Target, the RNase H type-1 domain-containing protein from Brassica: MIPPQVQASNNDVNQVLSLGNICLLDGSWTASDRFSGCGWVWMDNREDIQLMGTRNFTRCESALHSEVEALRWAMENMLQHSSCQSFGTDCKELIAMINESQEWPRFATELEKIETLQICFPDFKITHVPRMRNQLPGFFS

Starting binder: MPRVTVSTDNKSLTPFPGNPEVELDIIVEVSEDGAKVYVYSPEGRKFFLEELEPGEKVELDVEDLEELIQ

A model of the two together, with the target as the first chain:
């Protein structure tokens, strides 16, 4: 039996556009010795930043791997510290991986970890948020 | 010398420069009173580093962070 899903028009009545209660993700990778890592920023309903995280990788296979780890790590932290279930990324491939994971066999292990975490996010949402350098905290400015 | 910058003015956290020998997590809790900066070791141990006033900026030396968490 499926519990009733109340789809409260998803803010259709409220046209005040806001990035509130969202965790914005960023991954970074360079082939040089400058930096490989990822980060996230959680903004509450008032668009105030409440928590931020960054971590480095000693090994990272590609830029896409850093984007996937950004999501995984952000989900862990949102479960621990927040009611946030919405994630924003400028990486369209990450969104595609979440929606069609079978098309990304090179990331199967990583995506299984994310699918396991998703069990704990009944209202999980991932959306494309263009990188607007003037409005988002820059992990690489 | 690689450094990490934490700034409360922009509510930003710059990425780790270089490739530190150990993996480090930096978590910043933000409030209207400023920010609290924590570092986690790869084993998950939590170290309180700094309490920042609003508008304060700190640069954290990666080498010092690696020594702290050993």
């Amino acid at each position: 039996m499926i519990p009733p899903q109340v789809q409260a028009s998803n803010n259709d009545v409220n046209q005040v556009l806001s990035l509130g209660n969202i965790c914005l993700l960023d991954g970074s990778w360079t082939a040089s010795d400058r930096f490989s890592g990822c980060g996230w920023v959680w903004m509450d309903n008032r668009e105030d930043i409440q928590l931020m995280g960054t971590r480095n990788f000693t090994r990272c296979e590609s830029a896409l791997h850093s984007e996937v780890e950004a999501l995984r790590w952000a989900m862990e932290n949102m479960l621990q510290h927040s009611s946030c279930q919405s994630f924003g990324t400028d990486c369209k491939e990450l969104i595609a991986m979440i929606n069609e994971s079978q098309e990304w066999p090179r990331f199967a292990t990583e995506l299984e970890k994310i699918e396991t975490l998703q069990i704990c996010f009944p209202d999980f949402k991932i959306t494309h948020v263009p990188r607007m350098r003037n409005q988002l905290p820059g992990f690489f400015s | 010398m690689p450094r990490v910058t934490v700034s409360t003015d922009n509510k930003s956290l710059t990425p780790f420069p270089g490739n530190p020998e150990v993996e480090l997590d930096i978590i910043v809790e933000v409030s209207e009173d400023g920010a609290k900066v924590y570092v986690y070791s790869p084993e998950g141990r939590k170290f309180f580093l700094e309490e920042l006033e609003p508008g304060e900026k700190v640069e954290l030396d990666v080498e010092d962070l690696e020594e702290l968490i050993q």

All structures and binding effects described here are computed, and none has been measured.

## Mutant 1: I26L, V28H

With I26L and V28H, the binder ranks far below the parent sequence (the best design so far, here the starting binder). I26 and V28 lie in the binder's third strand, forming backbone hydrogen bonds and side-chain contacts with target T54 and M52, respectively. The mutant cannot be placed reliably on the target. Losing these β-branched, strand-favoring residues may disrupt the pairing, though either mutation could be responsible.

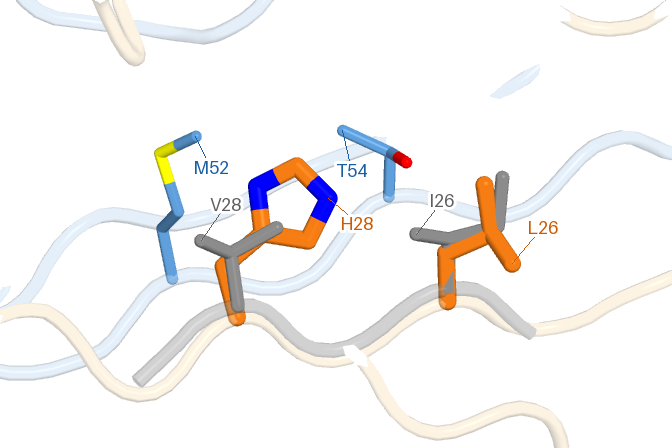
I26L and V28H with target M52 and T54; close-ups show old side chains in gray, new ones in orange and target residues in blue. Dashes in these pictures mark polar contacts in a single prediction; the text goes by what most predictions agree on, which may be fewer bonds.

## Mutant 2: D25Y

D25Y, in the same strand, is predicted to strengthen binding and joins the parent sequence. The aspartate lies against target R55 and W73 and forms a salt bridge with R55. Tyrosine touches both and hydrogen-bonds to R55, whose salt bridge now comes from binder E23. An aromatic ring probably covers the arginine and tryptophan better than a small carboxylate does.

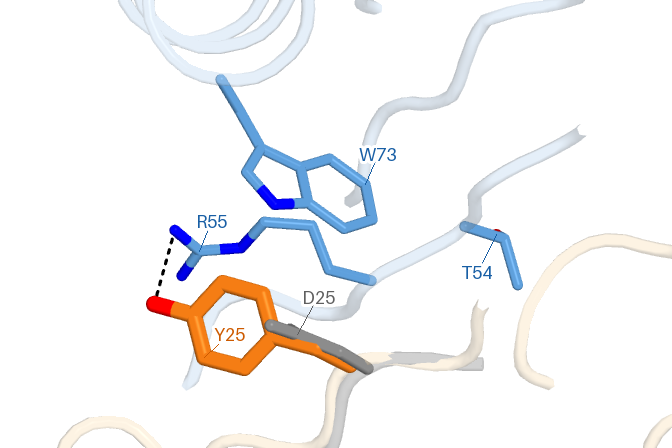
D25Y with target T54, R55 and W73.

## Mutant 3: E23W, Y40I

Together, E23W and Y40I score far below the parent sequence. Binder E23, in the loop before the third strand, pairs with target R55 and touches T58, while binder Y40, in the fourth strand, has no consistent target contact. The mutant's placement is too uncertain to assign new contacts. Removing the acid could weaken the interface, or replacing the tyrosine could disturb the binder's fold.

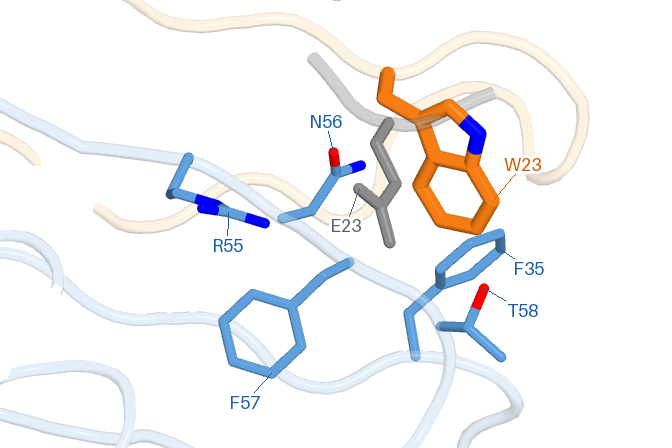
E23W with target F35, R55, N56, F57 and T58.

## Mutant 4: Y25G

The Y25G mutant underperforms the parent sequence in silico. Without the ring, binder position 25 only grazes target T54 and R55, losing the W73 contact and the hydrogen bond to R55. Binder E23 trades its salt bridge for a contact with target F57 and a hydrogen bond to the T58 backbone. Glycine probably both uncovers the patch and loosens the strand.

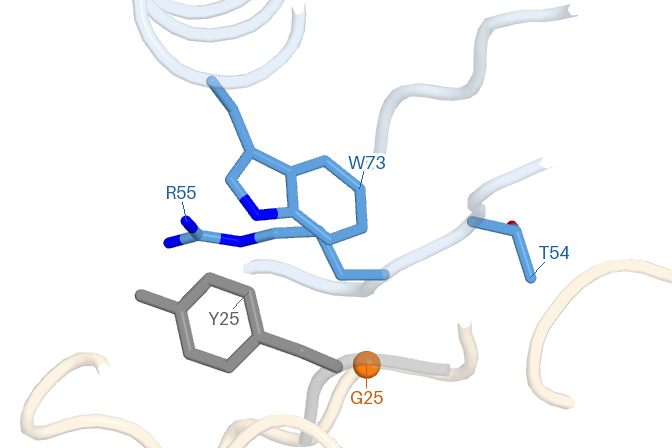
Y25G with target T54, R55 and W73.

## Mutant 5: E50A

E50A, in the binder's fifth strand, ranks lower than the parent sequence. Neither glutamate nor alanine engages the target consistently, so the contacts offer no explanation.

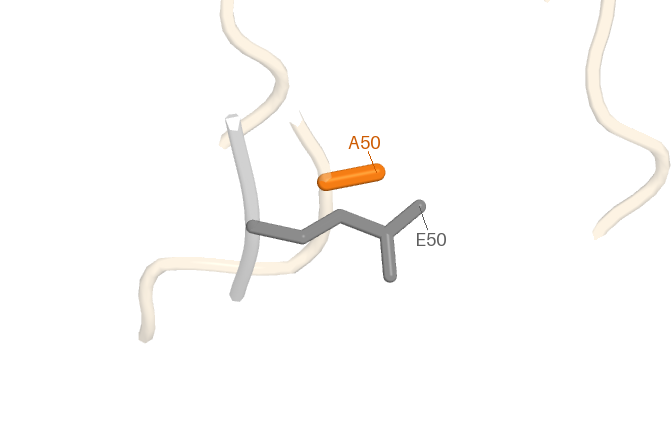
E50A, with no target residue near enough to draw.

## Mutant 6: L24Y

L24Y is predicted to bind much more weakly than the parent sequence. Binder position 24 opens the third strand and keeps its backbone hydrogen bonds to target N56. However, binder F16 loses contact with N56, and binder E23 and Y25 lose their polar bonds to target R55. The larger ring may displace these neighbors.

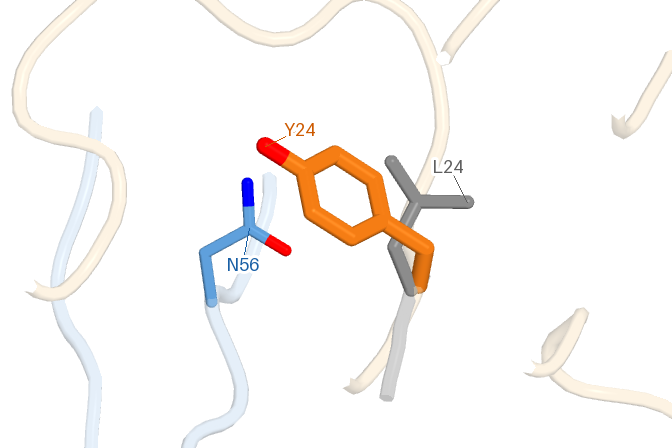
L24Y with target N56.

## Mutant 7: L13F, F16Q

Combining L13F with F16Q puts the binder far below the parent sequence in the ranking. L13, in the binder's second strand, rests on target M52, G53 and T54, and F16, in the following loop, covers target F35, T54, R55 and N56. Neither replacement holds a lasting contact. Phenylalanine may fit poorly at 13, and glutamine offers less nonpolar surface at 16, but their effects cannot be separated.

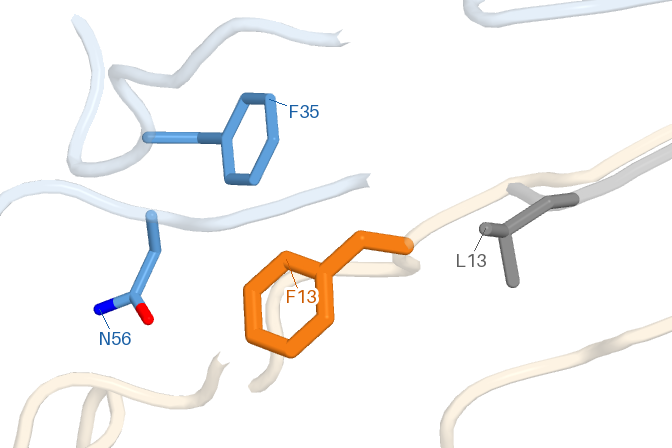
L13F with target F35 and N56, the old binder overlaid on the new pose.

## Mutant 8: L24I, I27V

The L24I and I27V mutant outperforms the parent sequence in silico, and both mutations carry forward. Binder position 24 retains its backbone bonds to target N56, and the smaller V27 still meets target W40, L51 and W73. These unchanged contacts do not explain the gain. Isoleucine may stabilize the strand, or valine may fit the hydrophobic patch more comfortably.

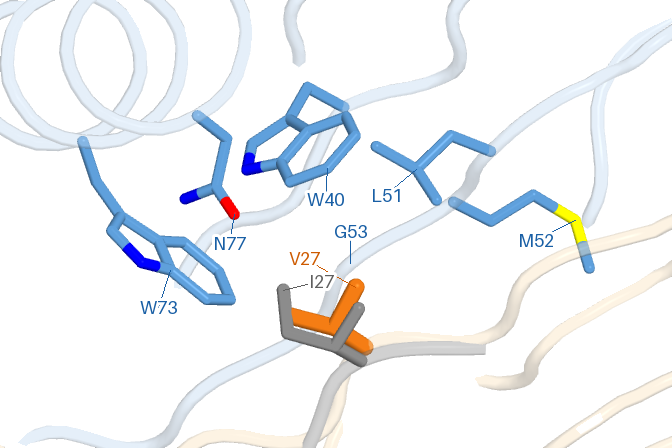
I27V with target W40, L51, M52, G53, W73 and N77.

## Mutant 9: D9E, E21K

D9E with E21K ranks about level with the parent sequence, which is retained. Both sit in binder loops: position 9 has no persistent target contact with either residue, and position 21 only brushes target T58 before and after. Their peripheral location may be why even a charge reversal is tolerated.

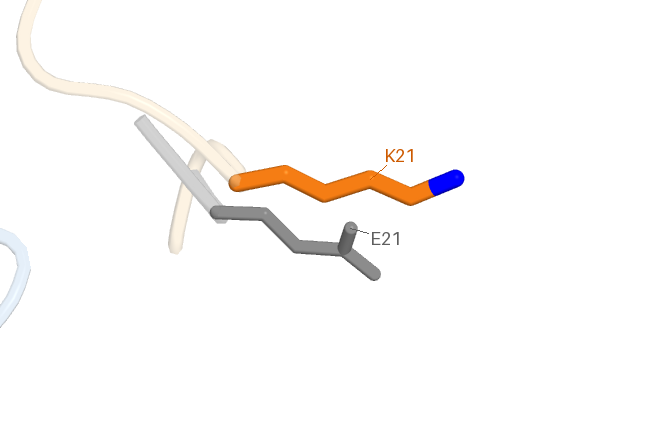
E21K, with no target residue within drawing range.

## Mutant 10: P15I, P20L

P15I and P20L together are predicted to weaken binding sharply. In the binder's loop, P15 contacts target F35 and F139, and P20 contacts N56. I15 meets target T54 instead, and L20 only skims F35 and N56. Binder L13 also loses target G53, and binder F16 loses R55 and N56. Proline restricts the backbone, so one or both may hold this loop in shape.

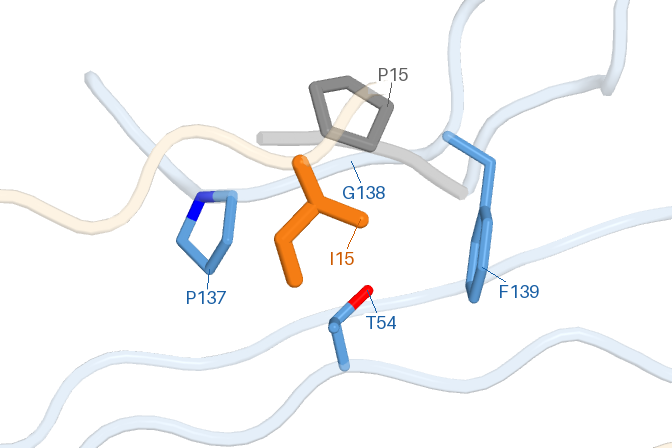
P15I with target T54, P137, G138 and F139, the old binder superposed on the new pose.

## Mutant 11: I24L, Y25D

Reverting with I24L and Y25D scores far below the parent sequence. The backbone bonds from binder position 24 to target N56 persist, and D25 touches target R55 and W73, taking over the R55 salt bridge from binder E23. Binder V27 loses target W40 and W73, suggesting that the short valine needs I24, Y25 or both to hold it against this patch.

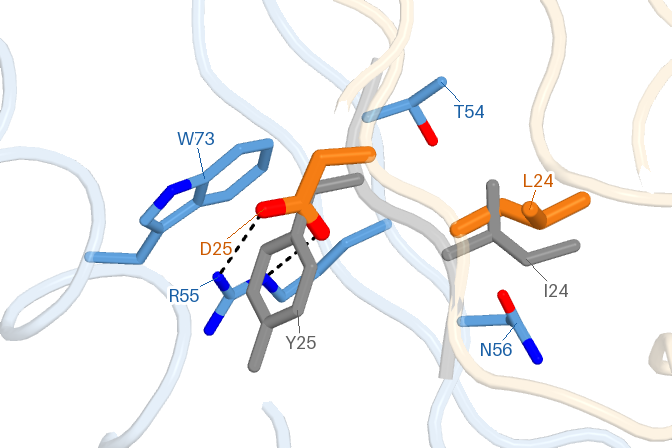
Y25D and I24L with target T54, R55, N56 and W73.

## Mutant 12: V30L

V30L, at the far end of the binder's third strand, is predicted to bind more tightly and becomes the parent sequence. Leucine keeps valine's contacts with target I49 and Q50, including the backbone pairing with Q50, and also reaches M52. Binder F16 gains a backbone hydrogen bond to target T54. The longer side chain likely covers more of the nonpolar surface between I49 and M52.

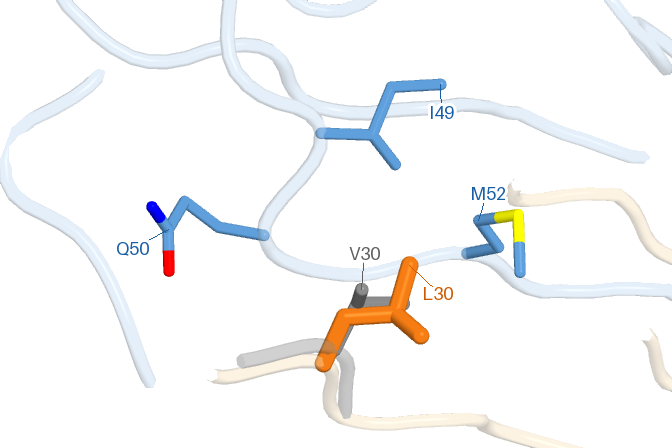
V30L with target I49, Q50 and M52.

## Mutant 13: S12I, T14Y

With S12I and T14Y, the binder ranks lower than the parent sequence. S12, in the binder's second strand, touches target G138, whereas isoleucine only grazes M52. Loop residue T14 hardly reaches target T54, but tyrosine contacts target S28, G37, F139 and F140 and hydrogen-bonds to the G37 backbone. Binder F16 loses its backbone bond to T54. The pair's added bulk may shift the loop, although either mutation could mask a benefit from the other.

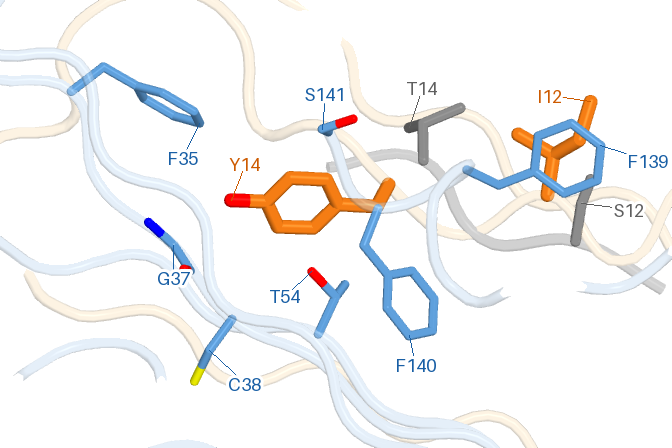
T14Y and S12I with target F35, G37, C38, T54, F139, F140 and S141.

## Mutant 14: E29W

E29W underperforms the parent sequence in silico. In the binder's third strand, tryptophan keeps glutamate's contact with target L51 and adds H81, while binder F16 touches target T54 without its backbone bond. The contacts give no clear cause, though a large nonpolar ring may suit this position less than a charged side chain.

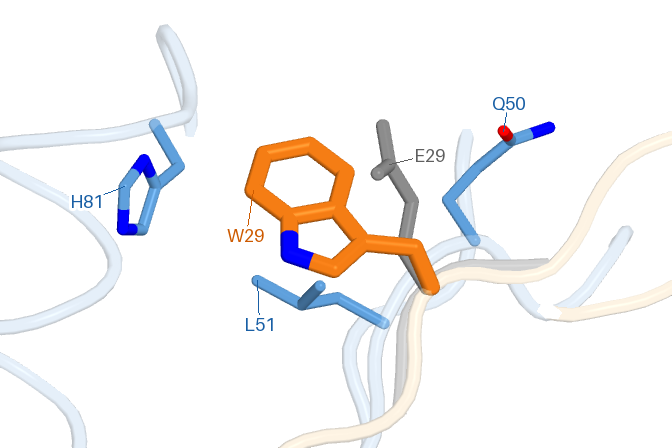
E29W with target Q50, L51 and H81.

## Mutant 15: K11L

K11L scores far below the parent sequence. Lysine, in the binder's second strand, lies against target I49, and leucine extends this to M52 and P137. Binder P15 gains target F35, and binder F16 loses its bond to T54. That bond also disappears in milder setbacks, so it hardly explains this drop. The lysine's charge or flexibility may matter.

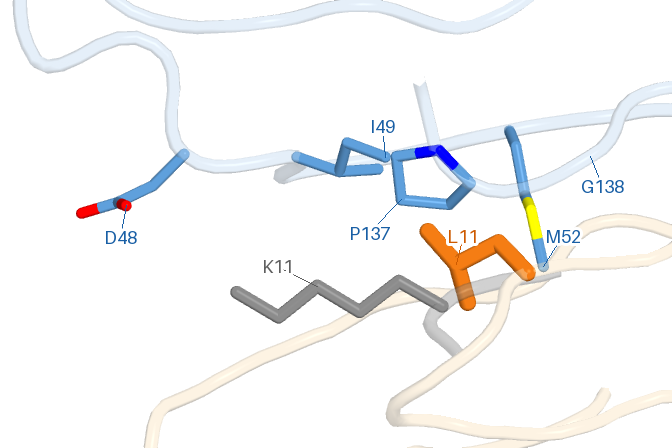
K11L with target D48, I49, M52, P137 and G138.

## Mutant 16: V22A

V22A is predicted to weaken binding. This binder loop position keeps its backbone hydrogen bond to target N56, while binder F16 loses its backbone bond to T54. Valine may brace the loop better than the smaller alanine.

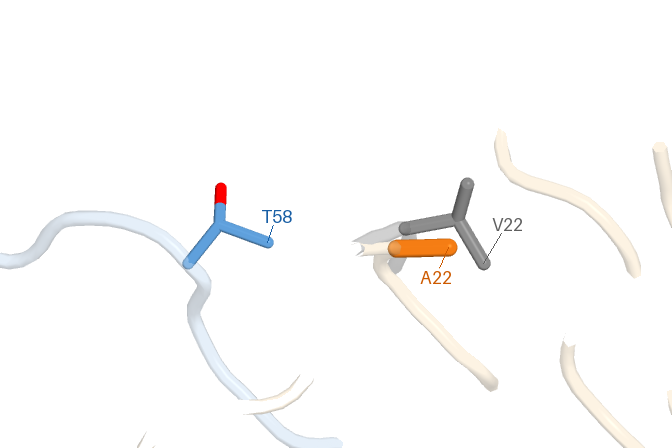
V22A with target T58.

## Mutant 17: Y25G

Y25G, now alongside I24, V27 and L30, ranks lower than the parent sequence. Glycine gives up the hydrogen bond to target R55 and makes only glancing contact with T54, R55 and W73, and binder I26 loses its packing against T54. Binder E23 again gains contacts with target F57 and T58, apparently too little to replace the ring.

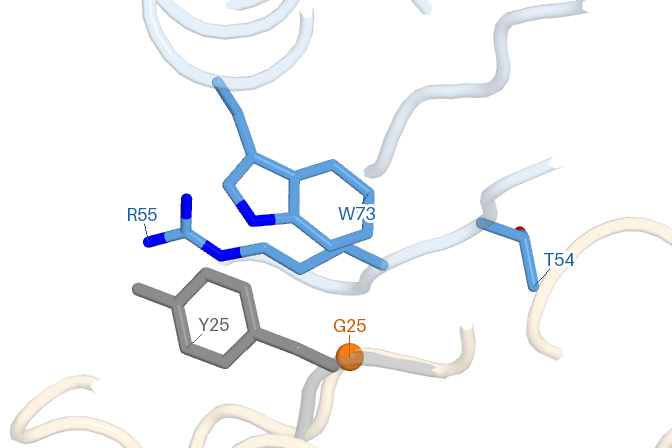
Y25G with target T54, R55 and W73.

## The best design and what the predictions favor

The best design carries L24I, D25Y, I27V and V30L. It ranks far above the starting binder, with a confidently predicted interface.

Final binder: MPRVTVSTDNKSLTPFPGNPEVEIYIVVELSEDGAKVYVYSPEGRKFFLEELEPGEKVELDVEDLEELIQ

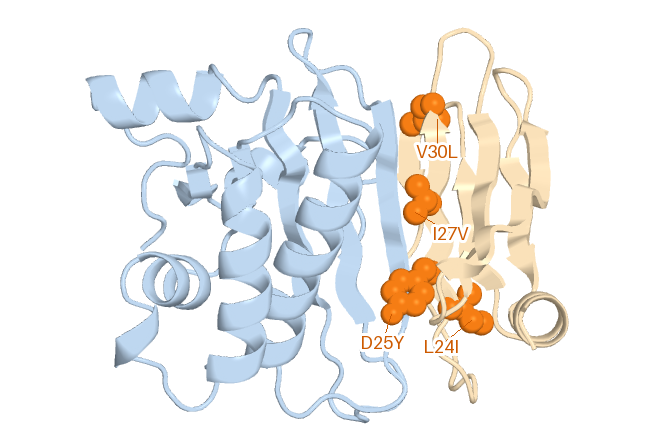
The final complex, with the target in pale blue, the binder in pale orange and side chains that differ from the start as orange spheres.

The predictions favor a binder strand whose positions 24, 26, 28 and 30 pair with the backbone of target N56, T54, M52 and Q50. Binder I26 and V28 supply β-branched side chains, and leucine at 30 spans target I49 and M52. Tyrosine at 25 suits target R55 and W73 better than aspartate or glycine, with binder E23 supplying the salt bridge. Isoleucine at 24 and valine at 27, the latter against target W40, L51 and W73, are favored as a pair.

Beside this strand, the predictions favor keeping binder K11, the hydrophobic L13 and F16, the loop prolines and V22, although L13, F16 and the prolines change only in double mutants. They disfavor tyrosine at 24, tryptophan at 29, leucine at 11 and, despite its distance from the target, alanine at 50. Extra contacts alone do not ensure tighter predicted binding.